Client: The surface my nanobody covers spans a helix, several strands and nearby loops of a bacterial DUF1905 domain-containing protein.

The target is: MTSKITSGPYSKYKFRGHVWKHKGHGGWFFVTLPRSLSLKIRKDHGLSEEGWGRLKATAKLGKTSWATAIWYDSKVQSYLLPLKASVRRFEGIESKAIVSLELKFEMADRQ

The starting nanobody is: EVQLVESGGGLVQAGGSLRLSCAASGFTISGAHTTWYRQAPGKEREWVAAINSSGDTRYADSVKGRFTISRDNSKNTVYLQMNSLKPEDTAVYYCNVDPNSYDNPFAEYWGQGTQVTVSS

Co-folded model of the target and the binder:
């Protein structure tokens, strides 16, 4: 289930995703955003992307909010969200879990 | 340069108390996620207490009710108050900090550890 909520100076997006471990990125954990949500985010915020398709965000899972980024993966046409060890430990998240996440992006001045 | 310095360890009798400190420099601890770990000889490292950026706390079952994690932003320091200590709490205690930074969302830092020894 995917939704967009705009409040004040931020765009906020909610989604559910499967946690998976990437073998090629030092064994770090990720959630792939739904493709349709990724397209909406890229339409809304794509001009703010940095190198490697990086878009800064604030994520929330359970009680934990953290500074992060998402990276666009053109092969799957979706953003990847890293799920840090500190967040996984605090929230008790294991591989293959399904998690509910919120992402916030600051509104870009040049929009 | 980021540094984490643990202190406050030592030798204590069972039933006693110690307060460990993790003093940070090079970044602000108030927005970070901090976890205390411990490692006894010949055992795997295990987490014991955590405090997130919002100040919410979690504890391992083995220390719940006896240990309290807290943060003093004015001293850029996280504490672990350990009460009712048991011989099985004997370990090197490590501070692990995720600076919660947009620039490097994968960063984490470790202190060098402080020894806690609980005698019966």
């Amino acid at each position: 289930m995917t939704s967009k909520i705009t409040s004040g100076p931020y765009s906020k997006y909610k989604f559910r995703g499967h946690v998976w471990k990437h073998k090629g990125h030092g064994g770090w954990f990720f959630v792939t955003l739904p493709r349709s949500l990724s397209l909406k985010i890229r339409k809304d915020h794509g001009l703010s992307e940095e190198g490697w398709g990086r878009l800064k965000a604030t994520a929330k899972l359970g009680k934990t909010s953290w500074a992060t980024a998402i990276w666009y993966d053109s092969k799957v046409q979706s953003y990847l969200l890293p799920l840090k060890a500190s967040v996984r430990r605090f929230e008790g998240i294991e591989s293959k879990a399904i998690v509910s996440l919120e992402l916030k992006f600051e509104m870009a001045d040049r929009q | 340069e980021v540094q984490l310095v643990e202190s406050g360890g030592g030798l204590v009798q069972a039933g006693g108390s110690l307060r460990l400190s993790c003093a940070a420099s090079g970044f602000t601890i108030s927005g970070a996620h901090t976890t205390w770990y411990r490692q006894a000889p010949g055992k795997e490292r295990e987490w014991v207490a955590a405090i997130n950026s919002s100040g919410d706390t979690r504890y391992a079952d083995s220390v719940k009710g006896r240990f309290t994690i807290s943060r003093d932003n004015s001293k850029n320091t996280v504490y672990l108050q350990m009460n009712s200590l048991k011989p099985e709490d004997t370990a090197v205690y490590y501070c692990n900090v995720d600076p919660n930074s947009y620039d490097n969302p994968f960063a984490e830092y470790w202190g060098q550890g402080t020894q806690v020894t609980v005698s019966s």

Consultant: Every structure and outcome we discuss is computed, so a shift in binding reflects a modelled interface and has not been measured. Numbering runs sequentially along each chain, without an antibody scheme. Each step is compared with the working design, the best so far.

Client: Is complex formation favoured or disfavoured by D to Y at position 56, in CDR2?

Consultant: Favoured, the prediction says. The aspartate rests against target F90. Tyrosine keeps that contact and reaches target K63, whose backbone gains a hydrogen bond from binder N52. An aromatic ring plausibly suits both the phenylalanine and the lysine's hydrocarbon stem. Y56 joins the working design.

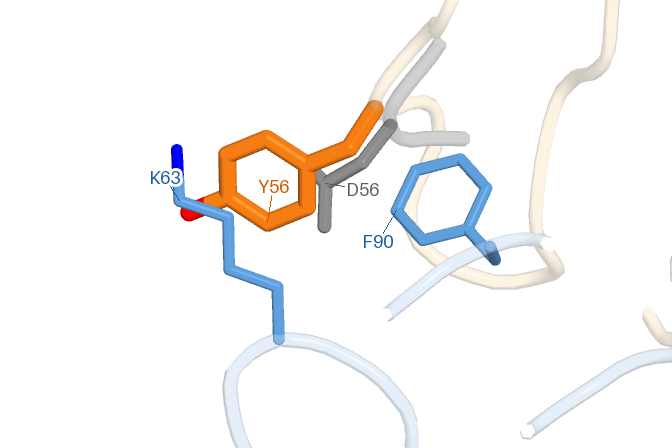
D to Y at position 56 near target K63 and F90, with the old side chain gray, the new one orange and target residues blue. Throughout, dashed lines are the polar contacts of just the one model drawn; the discussion ignores those that don't recur across predictions.

Client: Tighter or looser binding after R to M at position 58, also in CDR2?

Consultant: Much looser, as predicted. Arginine lies against target F90 and hydrogen-bonds to its backbone. Methionine cannot donate that bond, which may matter, but the variant has no reliable placement from which to read contacts. R58 stays.

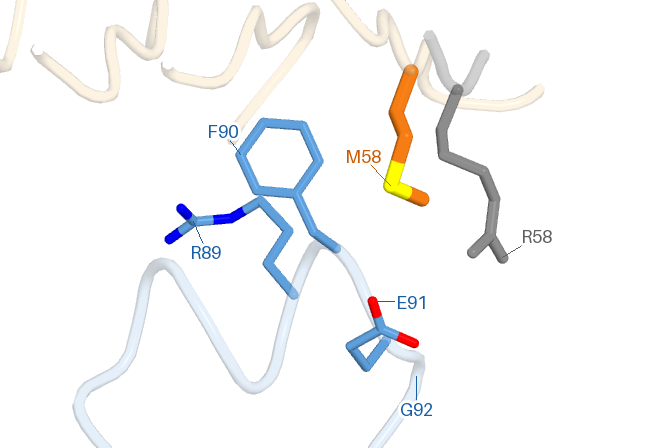
R to M at position 58, with target R89, F90, E91 and G92.

Client: Is N to D at position 100, in CDR3, harmful or helpful?

Consultant: Very harmful to predicted binding. Like asparagine, aspartate touches target W66 and hydrogen-bonds to the backbone of target A67. Contacts with target S3 and K4 appear, while binder Y37 stops leaning on target R89. A charge may be costly in this spot, though the contacts don't establish that. N100 stays.

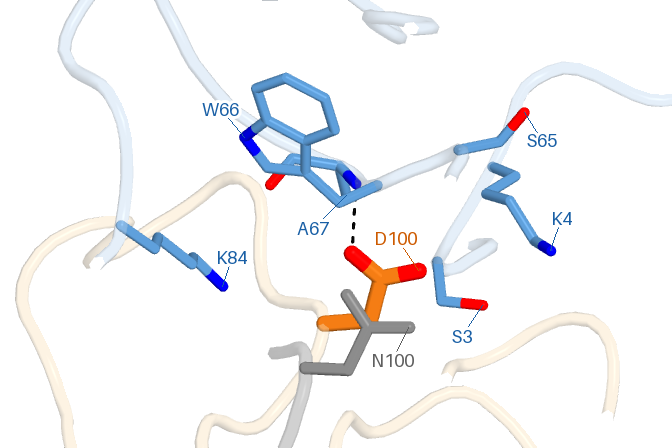
N to D at position 100, with target S3, K4, W66 and A67 among the residues drawn.

Client: Suppose I say N to M at position 52, in CDR2, would impair recognition. True?

Consultant: True, recognition is expected to suffer. Both side chains meet target F90, but only asparagine hydrogen-bonds to the backbone of target K63. Hydrophobic contact alone seems insufficient here, so N52 stays.

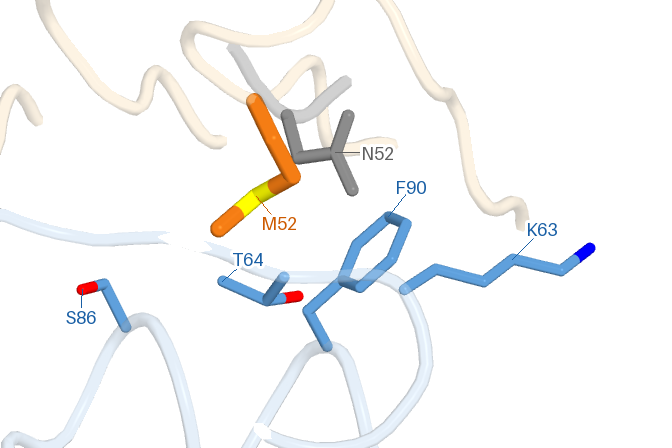
N to M at position 52, with target K63, T64, S86 and F90.

Client: Does S to Y at position 101, in CDR3, favour or disfavour the complex?

Consultant: It strongly disfavours the modelled complex. Serine only grazes target A67, and tyrosine does no more, while binder A50 loses contact with target F90. The ring may disturb the loop, but the contacts hardly explain so large a drop. S101 stays.

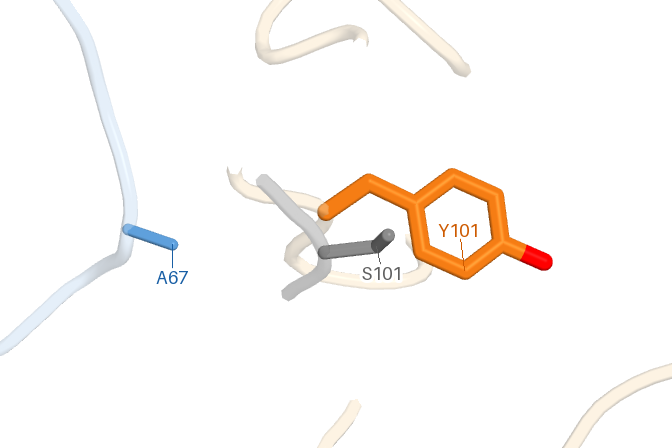
S to Y at position 101, beside target A67.

Client: Tighter or looser with T to I at position 57, in CDR2?

Consultant: Neither, really, in the prediction. Both residues merely brush target F90, so the extra hydrophobicity probably has little to work against. The working design keeps T57.

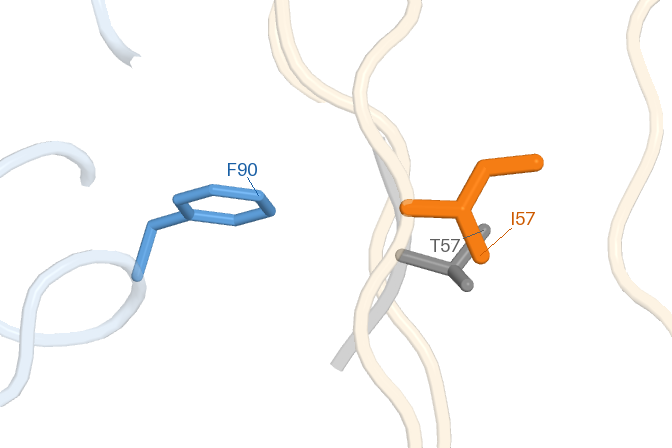
T to I at position 57, beside target F90.

Client: Are T to Y at position 35, in CDR1, and P to E at position 105, in CDR3, harmful or helpful together?

Consultant: Neither, apparently; predicted binding holds about level. T35 hardly reaches target R89, whereas tyrosine lies against target S86 and R89 and hydrogen-bonds to the backbone of S86 and F90. Glutamate keeps proline's backbone bond to target K84, adding a salt bridge to target R54 and hydrogen bonds to T68 and the A69 backbone.

However, binder F106 loses target W71. That loss, or the cost of stripping water from polar groups, may offset the gains. Neither change is kept.

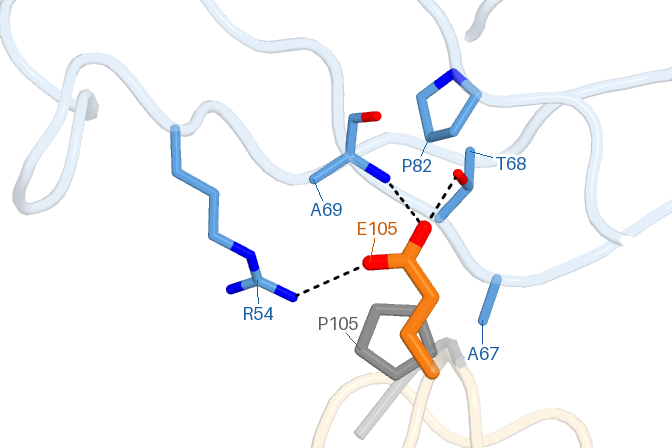
P to E at position 105, with target R54, T68 and A69 among the residues drawn.

Client: My claim is that S to D at position 53, in CDR2, would impair recognition. True?

Consultant: Not true; predicted recognition improves. In the working design, serine only skims target S65. Aspartate settles against it and hydrogen-bonds to its backbone, while binder H33 gains contact with target T64 and a hydrogen bond to S86. The longer acceptor may seat CDR2 better along this strand. D53 is carried forward.

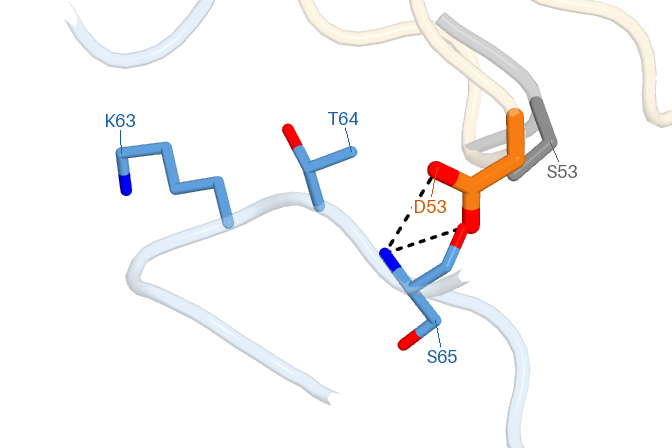
S to D at position 53, with target K63, T64 and S65.

Client: Is the complex favoured or disfavoured by D to W at position 98 with N to W at position 100, both in CDR3?

Consultant: Heavily disfavoured in the prediction. D98 forms a salt bridge with target K84 and a hydrogen bond with S86, while N100 bonds to the backbone of target A67. With the tryptophans, the binder's position is uncertain. Bulky rings probably fit this polar network poorly, but neither can be blamed separately. Both are dropped.

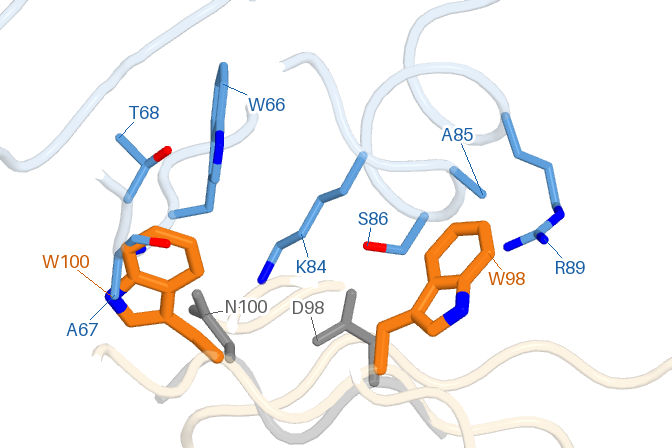
D to W at position 98 and N to W at position 100, laid onto the earlier design's pose near target W66, A67, K84 and S86.

Client: Tighter or looser after H to S at position 33, in CDR1, plus R to L at position 58?

Consultant: Looser, as modelled, and the binder shifts. Histidine touches target T64 and hydrogen-bonds to S86 and the S65 backbone; serine only brushes target S86 and F90. Leucine meets target R89 and F90 but lacks arginine's backbone bond. Binder N52 also loses its bonds to target K63 and T64. Fresh contacts elsewhere apparently fail to compensate, and neither change is kept.

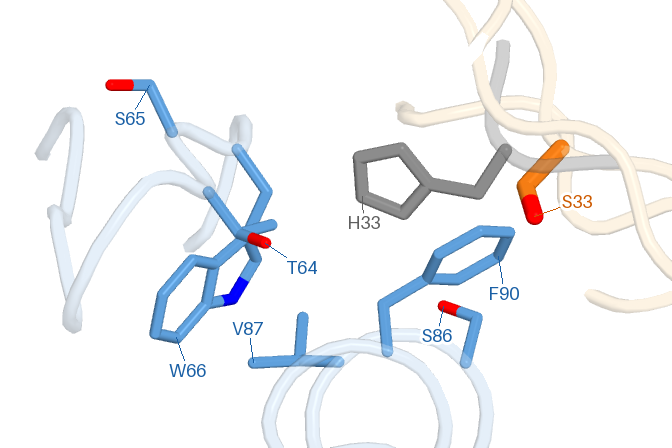
H to S at position 33, with target T64, S65, S86 and F90 among the residues drawn.

Client: Is R to L at position 58 harmful or helpful by itself?

Consultant: Very harmful, by the prediction. Leucine still touches target F90, but the backbone bond goes. Binder W47 replaces Y37 against target R89, and binder D98 loosens its contact with target S86. Together with the methionine result, this suggests a purely hydrophobic side chain cannot replace arginine's long, polar reach. R58 stays.

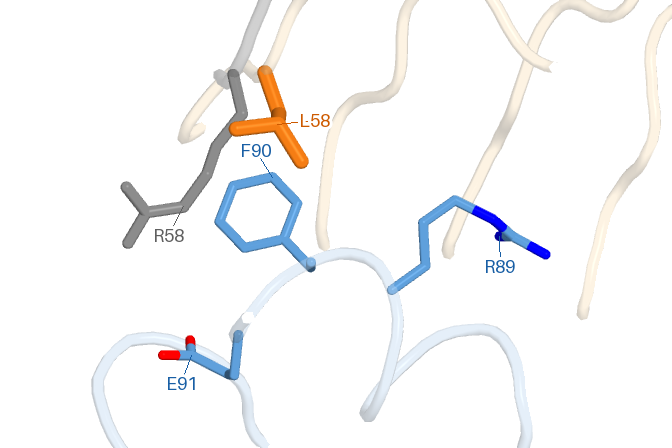
R to L at position 58, with target R89, F90 and E91.

Client: H to A at position 33 would impair recognition. True or not?

Consultant: True, and the predicted loss is large. Alanine gives up histidine's contact with target T64 and its bonds to S65 and S86, retaining only a faint touch on S86. It probably leaves this space underfilled, so it is discarded.

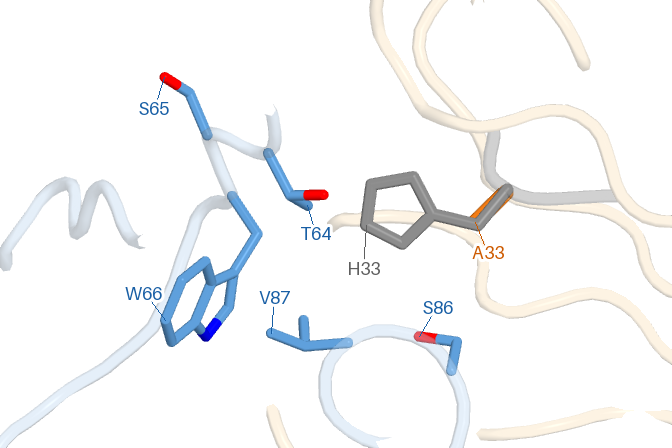
H to A at position 33, with target T64, S65, W66, S86 and V87.

Client: Do D to H at position 53 and Y to A at position 56 favour or disfavour the complex?

Consultant: They strongly disfavour it in the model. Histidine preserves the bond to target S65's backbone and adds contact with T64. Alanine still meets target F90 but loses K63, and binder H33 and N52 lose their contact and hydrogen bond, respectively, with target T64. Removing the ring is a plausible cause, though this pair cannot isolate it. D53 and Y56 stay.

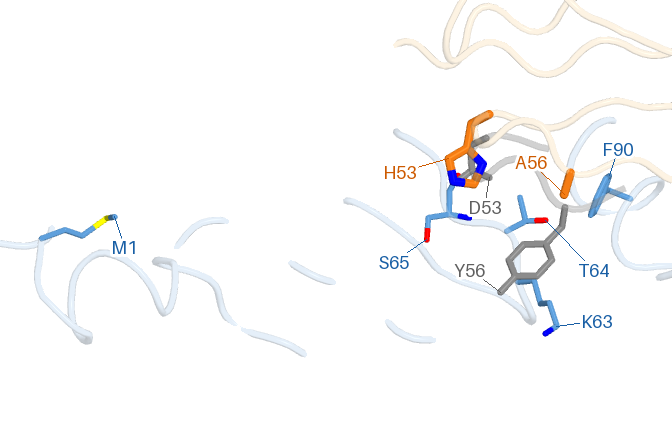
D to H at position 53 and Y to A at position 56, near target K63, T64, S65 and F90.

Client: Tighter or looser with H to I at position 33 and S to A at position 54, in CDR2?

Consultant: Tighter, the model predicts. Isoleucine stays against target S86, giving up histidine's hydrogen bonds and its contact with T64. Position 54 just grazes target K63 either way. Meanwhile binder D53 gains target T64, and binder N100 bonds to target S65's backbone. A compact hydrophobe may let its neighbours take over, but the credit belongs to the pair. Both enter the working design.

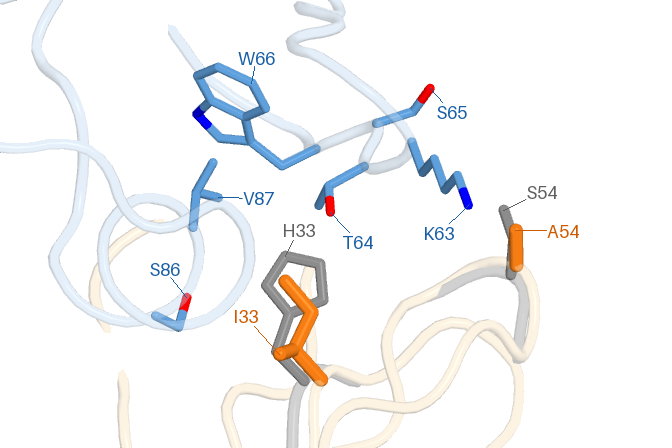
H to I at position 33 and S to A at position 54, near target K63, T64, S65 and S86.

Client: Is I to R at position 33 harmful or helpful?

Consultant: Very harmful to expected binding. Arginine reaches beyond target S86 to T64 and V87, hydrogen-bonding to S86 and the S65 backbone. But it brings positive charge close to target K84, and binder N100 loses its bond to S65. Repulsion probably outweighs the added contacts. I33 stays.

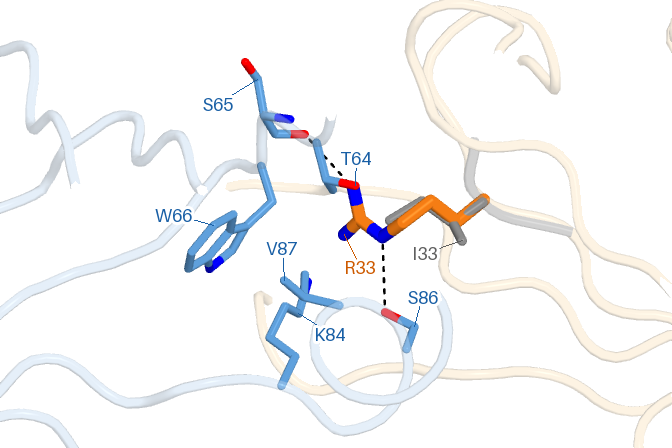
I to R at position 33, with target T64, S65, K84, S86 and V87 among the residues drawn.

Client: Say S to P at position 101 would impair recognition. True?

Consultant: True, severely so in the prediction. Serine's light touch on target A67 becomes an equally light one on K84. Binder I33 gains target T64 and V87, but binder N100 and Y102 lose hydrogen bonds to target S65 and T58, and Y37 eases off target R89. Proline's rigid backbone may distort CDR3. S101 stays.

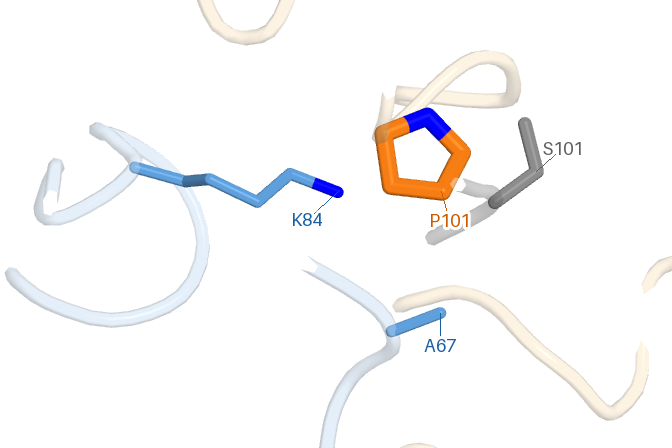
S to P at position 101, with the old binder laid onto the new pose near target A67 and K84.

Client: Is complex formation favoured or disfavoured by Y to I at position 56 with S to Y at position 101?

Consultant: Disfavoured, as computed. Isoleucine retains contact with target K63 and F90, and position 101 still only skims target A67. Binder Y102 even gains a backbone bond to target R54, and binder D103 a salt bridge to target K56. The contacts don't explain the decline or separate the changes. Neither is kept.

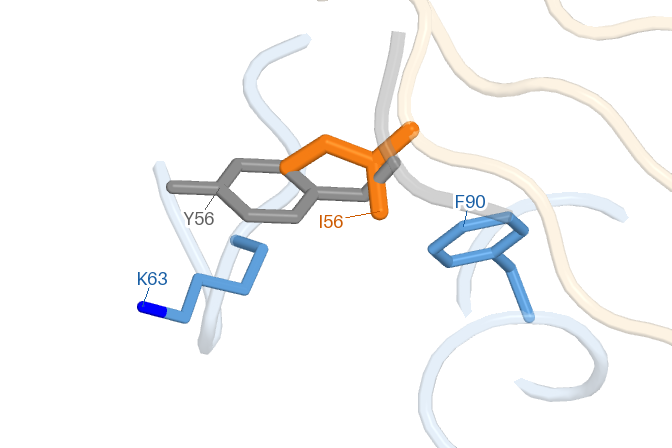
Y to I at position 56, with target K63 and F90.

Client: Which design comes out best?

Consultant: The one carrying I33, D53, A54 and Y56. It is predicted to bind far better than the start, with a confidently modelled interface.

Its sequence is: EVQLVESGGGLVQAGGSLRLSCAASGFTISGAITTWYRQAPGKEREWVAAINDAGYTRYADSVKGRFTISRDNSKNTVYLQMNSLKPEDTAVYYCNVDPNSYDNPFAEYWGQGTQVTVSS

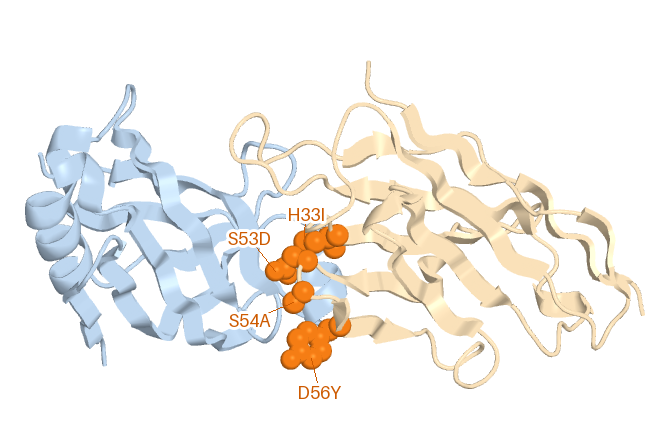
The whole final complex, with the target pale blue, the binder pale orange and side chains that differ from the start as orange spheres.

Client: What does this target want from a binder?

Consultant: The predictions favour surrounding target F90 with binder A50, N52, an aromatic Y56 and a long, polar R58. Along target K63 to A67, they favour short hydrogen-bonding side chains: binder N52, D53 and neutral N100. Against target S86, they favour a medium-sized uncharged residue at binder position 33, best as isoleucine accompanied by A54.

The modelled interface also rests on binder D98 pairing with target K84, binder Y37 and E108 holding target R89, binder Y102 bonding to target T58, and binder F106 lying against target W28, W71 and P82.

In the binder, the predictions argue against alanine or arginine at 33, methionine at 52, methionine or leucine at 58, aspartate at 100, paired tryptophans at 98 and 100, and tyrosine or proline at 101. Extra contacts alone do not reliably improve predicted binding.